Minibinder variants against a Bacillales SIS domain regulator

The target was the SIS (Sugar ISomerase) domain containing transcriptional regulator from Bacillales.

Target sequence: MEYSLLQKMKYAQQLTAQEKHIVDHILNNPEVVFESTAHELAQATYTSSSTIVRLCKKLGTQGYPDFQLKLALDYQRAPATLPPADHPFNELEDVRSAMDSVPYLYHQALEETRRLLNVSVLQRIANWVKESGRIDIYGSDMNYYLAQQACTKWNELGISAIAHNSPNMHYLNTMNPNVSTLSFVISHTGENQSMVDVAKILNVKNMNVIAITGNNHSSLSRQSTETLLSYGYNEQMRLSKMSSMVSVLYIFDILYMSSIRDSY

Starting binder sequence: SYDKQLDALRQLLEAFQQLYAAAEDPKIKELARQIIEIARKMIKLLEDGGDDMTPAQAAEYDRMRKDLLKVVMEFWKEQREYNAAHQ

Folding the sequences together gives this model.
Amino acid sequence: MEYSLLQKMKYAQQLTAQEKHIVDHILNNPEVVFESTAHELAQATYTSSSTIVRLCKKLGTQGYPDFQLKLALDYQRAPATLPPADHPFNELEDVRSAMDSVPYLYHQALEETRRLLNVSVLQRIANWVKESGRIDIYGSDMNYYLAQQACTKWNELGISAIAHNSPNMHYLNTMNPNVSTLSFVISHTGENQSMVDVAKILNVKNMNVIAITGNNHSSLSRQSTETLLSYGYNEQMRLSKMSSMVSVLYIFDILYMSSIRDSY
Amino acid sequence: SYDKQLDALRQLLEAFQQLYAAAEDPKIKELARQIIEIARKMIKLLEDGGDDMTPAQAAEYDRMRKDLLKVVMEFWKEQREYNAAHQ
């Protein structure tokens, strides 16, 4: 499914201040695009025609004429039905608007995660899943539930997997060294101290540690054998949580599907 | 090149064919018909010429694009007014 141009503008994260100003002008009155040349729009937004054209290309169109046509296609999906990207959650819309915006957040999370993931790293981790006698997944709070659902799926394939919501020093100190273990540690910030501590202990034991984090320069990533970058929408905390959960689910489901193929 | 514009026009044509079939109001239905007609002409011009259009053909295409956008804006204005009157 392709994202609408209106959704791309609403949820774009890598816009300059000037580009965000132009986007806000358009979102407040999309008809201005239908009535204006690039030059006229540039004048209305205190910028240049070349800035308008670059923004259109940054948003995935071939320039202003293409942008106009794609916006015309999407106009029925007016910005008023999308949650404000920069507004607090408590002003958000009714159920119908949420029905439209939640799929966009999910698709954005999937596409951004897909762009961040490295196929060679994923393949190496998928091979480690196949070779390991045991999988451990560490995550606190909402990440613990993501760990549990991944473990349930692997257990149904006969793969030993256990979810942990904290460091368990007794478990860590009594692990059977003759059972090859692969450990995943989930922290979006990569700075959750309990998760960093788990990774440190596992690293000292020469065990493969896979960080799942939104920050590959984090304390967690530095203690880990490999990092799988997850995505979280940066503009609002509640939307970030929804996005990061979908991102982590996607990562585990890639590895799970690889496990299905290999079990034959 | 015009490749992405051609794809957008084909999608727009399909969308407005569906809206035309569903429209109950004669004015809204007529606007959808005009959009379909203009889009078909633009698609044909791009299919026949593509990147090899003469400056005159490119100017005609651009004029039709501006006309199309004007009629699409009028369609959505009428649709909003219709919806407000029939809620």
């Amino acid at each position: 499914m392709e994202y609408s141009l209106l959704q791309k503008m609403k949820y774009a994260q890598q816009l300059t201040a000037q580009e965000k100003h132009i986007v806000d002008h358009i979102l407040n009155n999309p008809e201005v695009v239908f009535e204006s040349t690039a030059h006229e729009l540039a004048q209305a937004t205190y910028t240049s025609s070349s800035t308008i054209v670059r923004l259109c290309k940054k948003l995935g169109t071939q320039g202003y004429p293409d942008f106009q046509l794609k916006l015309a296609l999407d106009y029925q999906r007016a910005p008023a039905t999308l949650p404000p990207a920069d507004h607090p959650f408590n002003e958000l819309e009714d159920v119908r608007s949420a029905m439209d915006s939640v799929p966009y957040l999910y698709h954005q999370a999937l596409e951004e995660t897909r762009r961040l993931l490295n196929v060679s790293v994923l393949q190496r981790i998928a091979n480690w899943v196949k070779e390991s006698g045991r999988i451990d997944i560490y995550g606190s709070d909402m990440n613990y539930y993501l760990a549990q659902q991944a473990c349930t799926k692997w257990n149904e394939l006969g793969i030993s997997a256990i979810a942990h919501n904290s460091p368990n020093m007794h478990y860590l100190n009594t692990m059977n060294p003759n059972v090859s273990t692969l450990s995943f540690v989930i922290s979006h910030t990569g700075e959750n101290q309990s998760m960093v501590d788990v990774a440190k202990i596992l690293n000292v034991k020469n065990m493969n540690v896979i960080a799942i984090t939104g920050n590959n320069h984090s304390s967690l990533s530095r203690q880990s054998t490999e990092t799988l970058l997850s995505y979280g929408y940066n503009e609002q905390m509640r939307l970030s949580k929804m996005s990061s959960m979908v991102s982590v689910l996607y990562i585990f489901d890639i590895l799970y599907m690889s496990s299905i193929r290999d079990s034959y | 090149s015009y490749d992405k514009q051609l794809d957008a026009l084909r999608q727009l044509l399909e969308a407005f064919q569906q809206l035309y079939a569903a429209a109950e109001d004669p004015k809204i239905k007529e606007l959808a018909r005009q959009i379909i007609e203009i889009a078909r002409k633009m698609i044909k011009l791009l299919e026949d010429g593509g990147d090899d259009m003469t400056p005159a053909q490119a100017a005609e295409y651009d004029r039709m694009r501006k006309d199309l956008l004007k009629v699409v804006m009028e369609f959505w204005k009428e649709q909003r007014e219709y919806n407000a009157a029939h809620q």

Every structure and binding effect described here was computed, and none was measured.

Round 1 made the substitution M73R in binder helix 3, where the methionine had rested against target F34 and E35. The predicted interface was plausibly as stable as before, and the starting design remained the running best. In a shifted pose, the arginine kept both contacts and formed salt bridges with target E31 and E35. The cost of taking charged groups out of water may have cancelled the gain from pairing them.

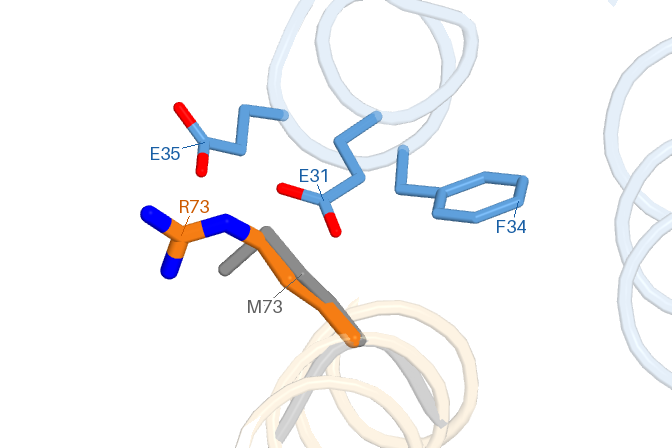
M73R with the old binder laid onto the new pose, showing the old side chain in gray, the new one in orange and target E31, F34 and E35 in blue. Throughout, dashed lines are the polar contacts of just the one model drawn; the text goes by what most predictions agree on, which may be fewer bonds.

Round 2 tried R65E in helix 3. Binder R65 had lain against target P65 and L69 and hydrogen-bonded to target Q68. With R65E in place, the binder was predicted to underperform the running best. The variant could not be placed reliably on the target. Glutamate probably lacked the reach and hydrogen-bond donors that arginine supplied.

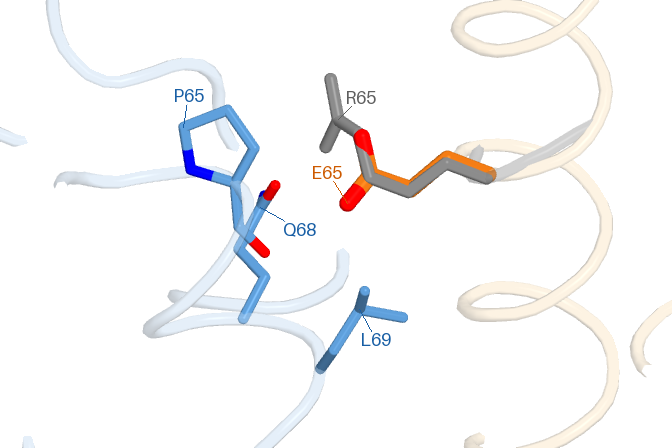
R65E laid onto the earlier design's pose, with target P65, Q68 and L69.

Round 3 introduced L69V in helix 3, at a binder leucine that had touched target Q68. In the model, this rendered the binder less sticky toward the target. No dependable binding pose emerged. The shorter, branched valine may have left a gap, and it also suits a helix less well than leucine.

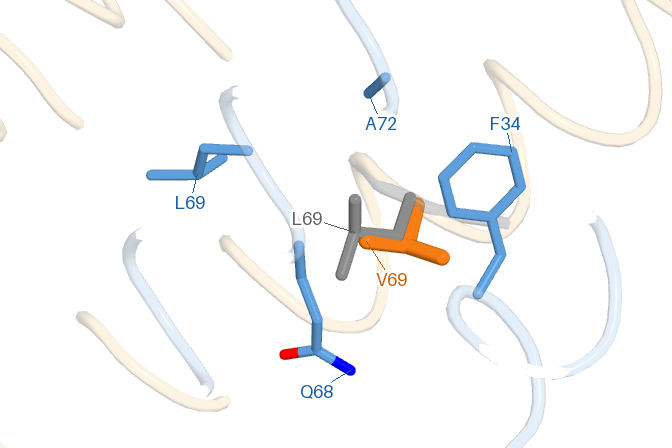
Binder L69V laid onto the earlier design's pose, with target F34, Q68, L69 and A72.

Round 4 tested V72M in helix 3, where the valine had only grazed target A72. The predicted interface was plausibly more stable, and this variant became the running best. The methionine packed against target A72 and the pose shifted, bringing binder W76 onto target E31, F34 and A72. Binder K4 moved away from target Q62 and the like-charged K70, while binder Q5 left target D66. The longer side chain probably helped by reseating helix 3 as well as by filling space.

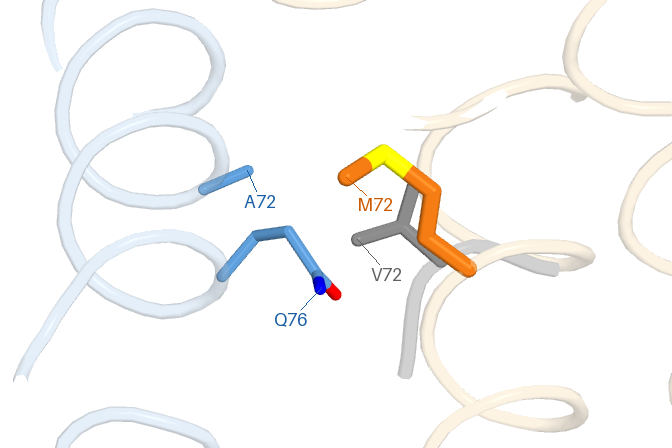
V72M beside target A72 and Q76.

Round 5 made R65S on the V72M background, where the arginine touched target P65 and hydrogen-bonded to target Q68. The binder was predicted to underperform the running best by a wide margin. Its position on the target became uncertain. Since neutral serine and acidic glutamate both fared poorly, the likely problem was the loss of the long arginine side chain and its bond.

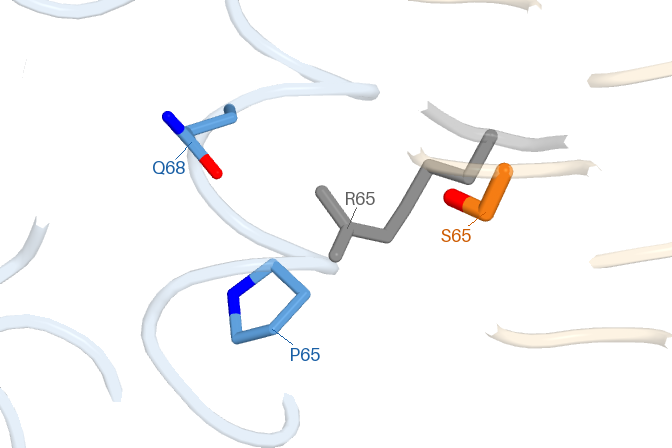
R65S beside target P65 and Q68.

Round 6 tried F16Q in helix 1, whose phenylalanine ring had leaned on target Q76. The substitution rendered the modelled binder less sticky toward the target. The glutamine hydrogen-bonded to target Q76 in a shifted pose. Binder L12 and M72 gained contacts, but binder Q11 left target L73 and binder W76 came off target F34 and A72. The new bond apparently did not replace the broad packing surface of a ring.

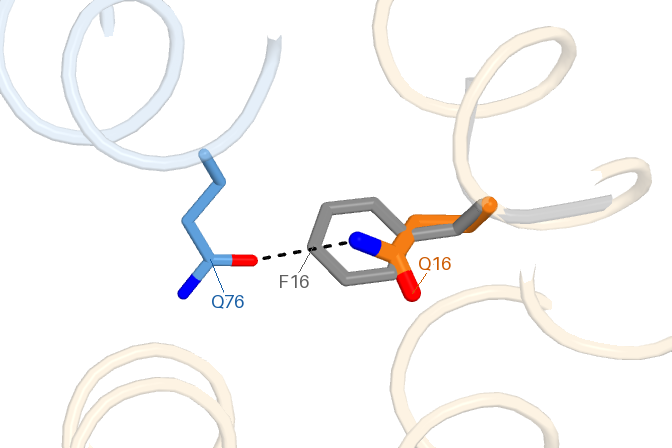
F16Q and target Q76, with the old binder laid onto the new pose.

Round 7 introduced A8W in helix 1, where the alanine had made only glancing contact with target L73. The predicted interface was plausibly far less stable. There was no trustworthy pose to inspect, but a reasonable inference was that tryptophan was too bulky for the space and kept helix 1 from settling against the target.

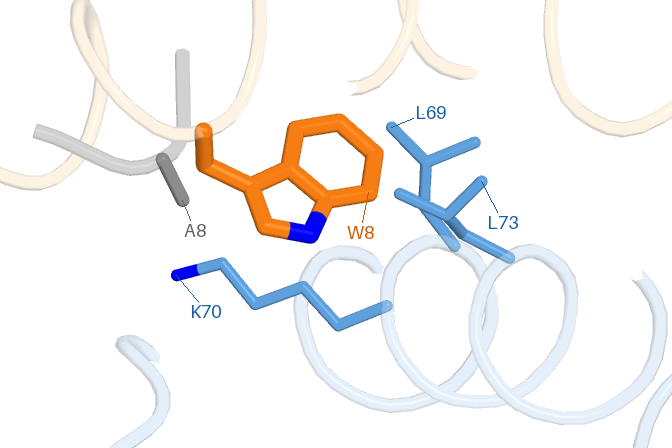
A8W beside target L69, K70 and L73.

Round 8 tested L9T in helix 1, at a leucine that had rested on target L69. With L9T in place, the binder was expected to fall short of the running best. The threonine scarcely reached target L69. Elsewhere, binder L19 met target Q76 and binder W76 lost target E31. A small polar residue probably covered the target's leucine less effectively than another leucine did.

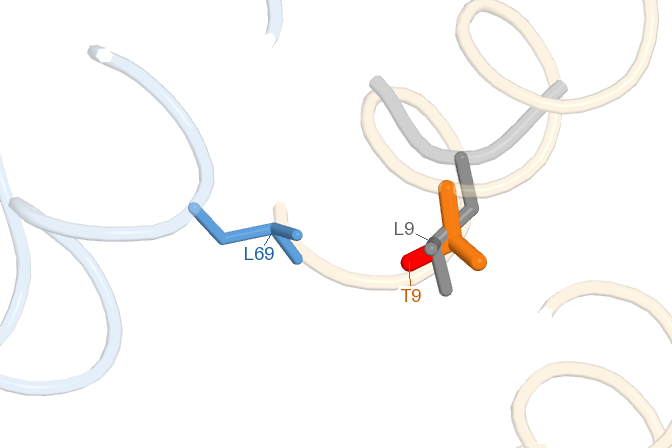
L9T beside target L69.

Round 9 made L68Q in helix 3, where the leucine had just brushed target L69. In the model, the binder became far less sticky toward the target. It had no well-defined pose, and so slight an original contact did not explain so large a drop. Binder L68 may have supported the packing of the binder's own helices, a role poorly suited to polar glutamine.

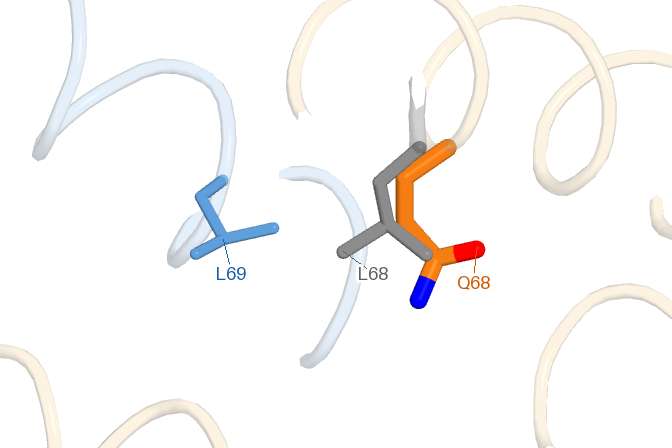
L68Q beside target L69.

Round 10 tried F16W, again replacing the ring that lay against target Q76. The predicted interface was plausibly as stable as before, and F16 was retained. Tryptophan packed against the same residue. Binder L19 gained target Q76 and binder M73 gained target E31, while binder Q11 and M72 lost target L73 and A72, respectively. Either aromatic side chain seemed adequate here, with no net return on the extra size.

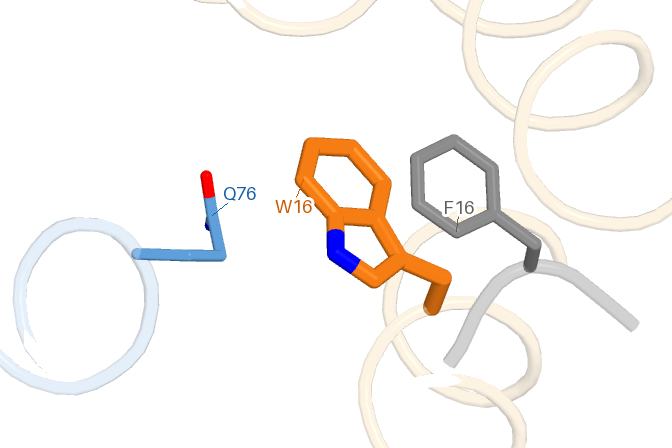
F16W beside target Q76.

Round 11 introduced L19S in helix 1, where the leucine had hardly reached target Q76. With L19S in place, the binder was predicted to outbind the running best by a wide margin, and the substitution was carried forward to give L19S+V72M. The serine hydrogen-bonded to target Q76. Binder L12 gained target L73 and binder R65 regained target L69, although binder W76 lost target E31. A small hydroxyl-bearing residue probably suited the target's amide better than leucine, and it supplied a bond without sacrificing the ring of binder F16.

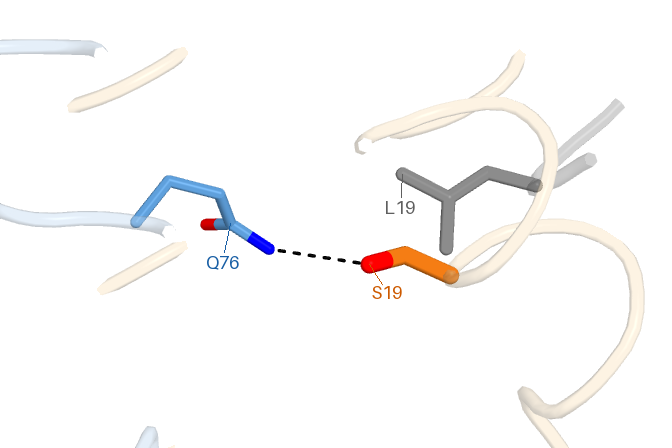
L19S beside target Q76.

Round 12 tested M73K on the new running best, in which the methionine still touched target F34 and E35. The substitution rendered the modelled binder less sticky toward the target. Lysine lay along target E35 and formed a salt bridge with it, but no longer contacted target F34. Arginine had kept that contact in round 1, which suggested that charge pairing could not make up for leaving the aromatic ring.

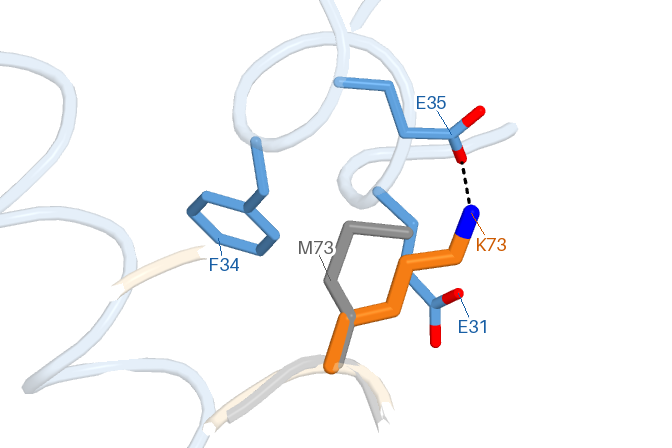
M73K beside target E31, F34 and E35.

Round 13 made M73H, replacing the same methionine against target F34 and E35. The predicted interface was plausibly less stable. Histidine touched and hydrogen-bonded to both target E31 and E35 but, like lysine, gave up target F34. The lost nonpolar packing again seemed to outweigh the added polar bonds.

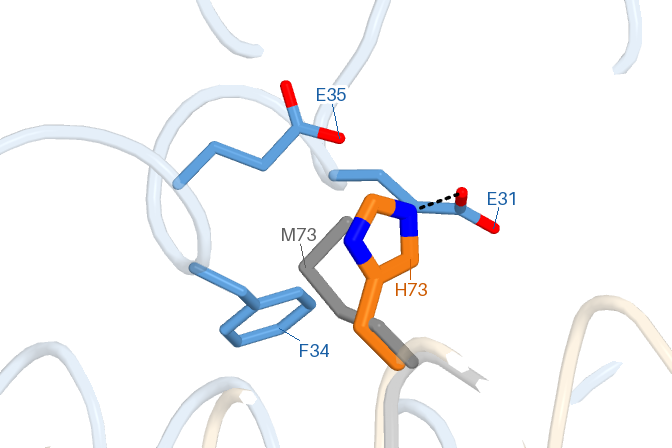
M73H beside target E31, F34 and E35.

Round 14 tried F16N, at the ring that now shared target Q76 with binder S19. With F16N in place, the binder was predicted to underperform the running best. Asparagine hydrogen-bonded to target Q76, the pose shifted, and binder S19 lost its own bond to that residue. Binder M72, F75 and W76 picked up contacts, while binder Q11 left target L73 and binder W76 left target A72. As with glutamine, an amide appeared to be a poor replacement for the ring, and here it may also have competed with the serine.

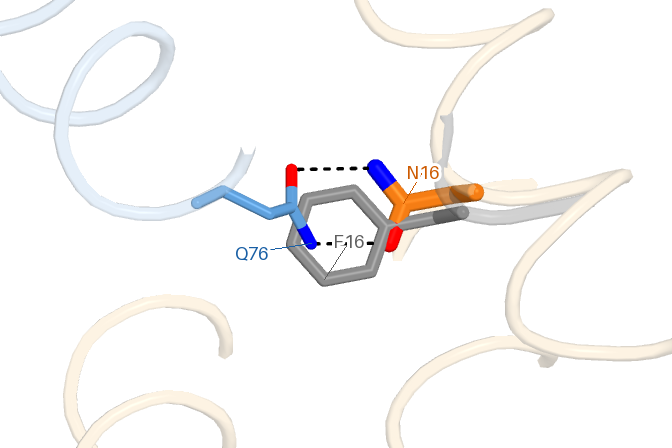
F16N beside target Q76.

Round 15 introduced K4S near the beginning of helix 1, where the lysine by then had no consistent contact with the target. In the model, this rendered the binder stickier toward the target, and K4S+L19S+V72M became the running best. The serine hydrogen-bonded to target D66 and K70, and the neighboring binder Q5 settled against target P65, D66 and L69. A short, neutral side chain could probably approach this mixed-charge patch without the repulsion that lysine would meet from target K70.

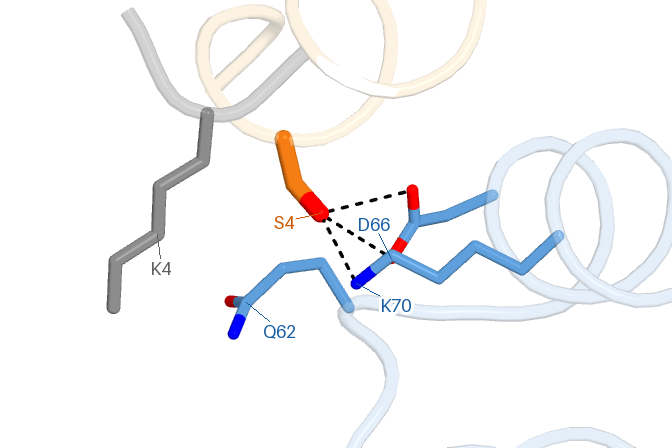
K4S beside target Q62, D66 and K70.

Round 16 tested S4L, replacing the serine bonded to target D66 and K70. The predicted interface was plausibly less stable, so S4 stayed. Leucine rested on target Q62 instead, and binder L12 lost contact with target L69. Because leucine is also uncharged, the serine's advantage over it probably came from its hydroxyl group, its small size or both.

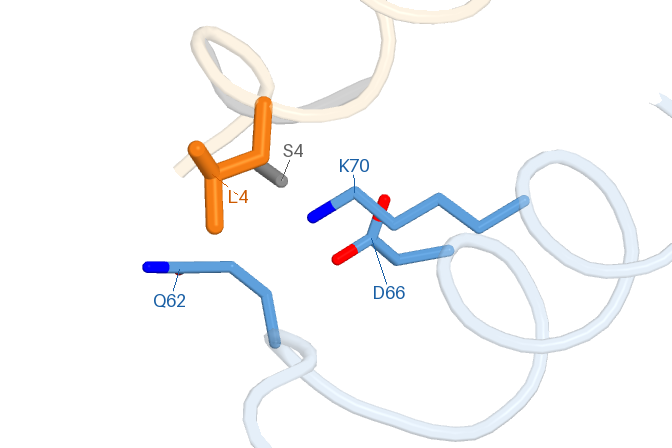
S4L beside target Q62, D66 and K70.

Round 17 made M73N, at the methionine lying against target F34 and E35. With M73N in place, the binder was predicted to roughly match the running best, and M73 was kept. Asparagine touched target E31 and F34 and hydrogen-bonded to target E35 and the backbone of target E31. This fitted the pattern at position 73, where replacements that kept target F34 held level and those that lost it fell behind.

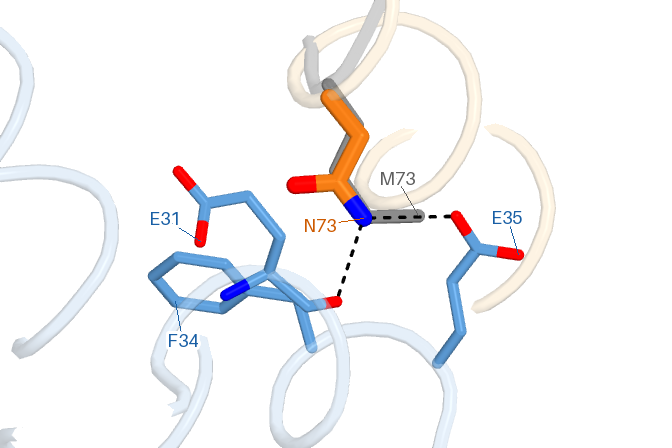
M73N beside target E31, F34 and E35.

The best design overall was K4S+L19S+V72M. It was predicted to bind far better than the starting design, and its interface was modelled with confidence.

Final binder sequence: SYDSQLDALRQLLEAFQQSYAAAEDPKIKELARQIIEIARKMIKLLEDGGDDMTPAQAAEYDRMRKDLLKVMMEFWKEQREYNAAHQ

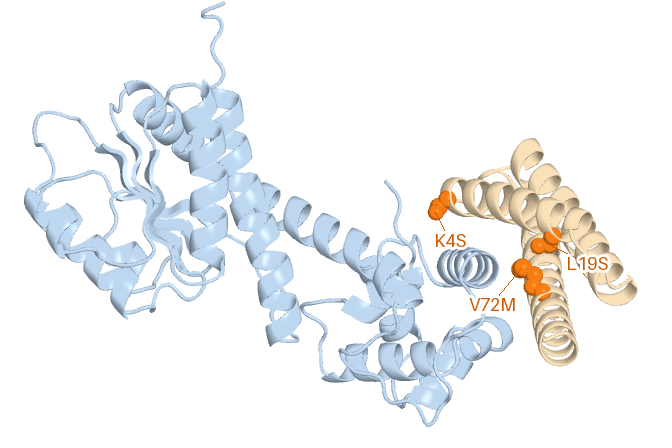
The whole final complex, with the target in pale blue, the binder in pale orange and the side chains of K4S+L19S+V72M as orange spheres.

Taken together, the predictions favored a binder that used helices 1 and 3 to cover the target helix running from P65 to R77 and the adjoining patch of E31, F34 and E35. On binder helix 1, they favored a serine toward each end, with S4 bonding to target D66 and K70 and S19 to target Q76. Between these, they preferred a small residue at position 8, leucine at 9 against target L69, and an aromatic ring at 16 against target Q76. Binder Q5, Q11 and L12 completed this face, although they were never varied.

On binder helix 3, the predictions favored arginine at 65 for its bond to target Q68, leucines at 68 and 69, and a side chain at 73 that stayed on target F34, as methionine, arginine and asparagine did. They preferred methionine to valine at 72, perhaps for its effect on the pose, since it was not among the final design's main contacts. Binder W76 lay across target F34, A72, Y75 and Q76, and binder R80 formed a salt bridge with target E31, but neither was tested by substitution.

The changes the predictions disfavored in the binder were a bulky residue at 8, smaller or polar replacements for the leucines at 9, 68 and 69, and removal of R65. They also disfavored trading the ring at 16, or the contact between position 73 and target F34, for a hydrogen bond or salt bridge. New polar bonds were predicted to help at positions 4 and 19, where the old side chain had little contact to give up.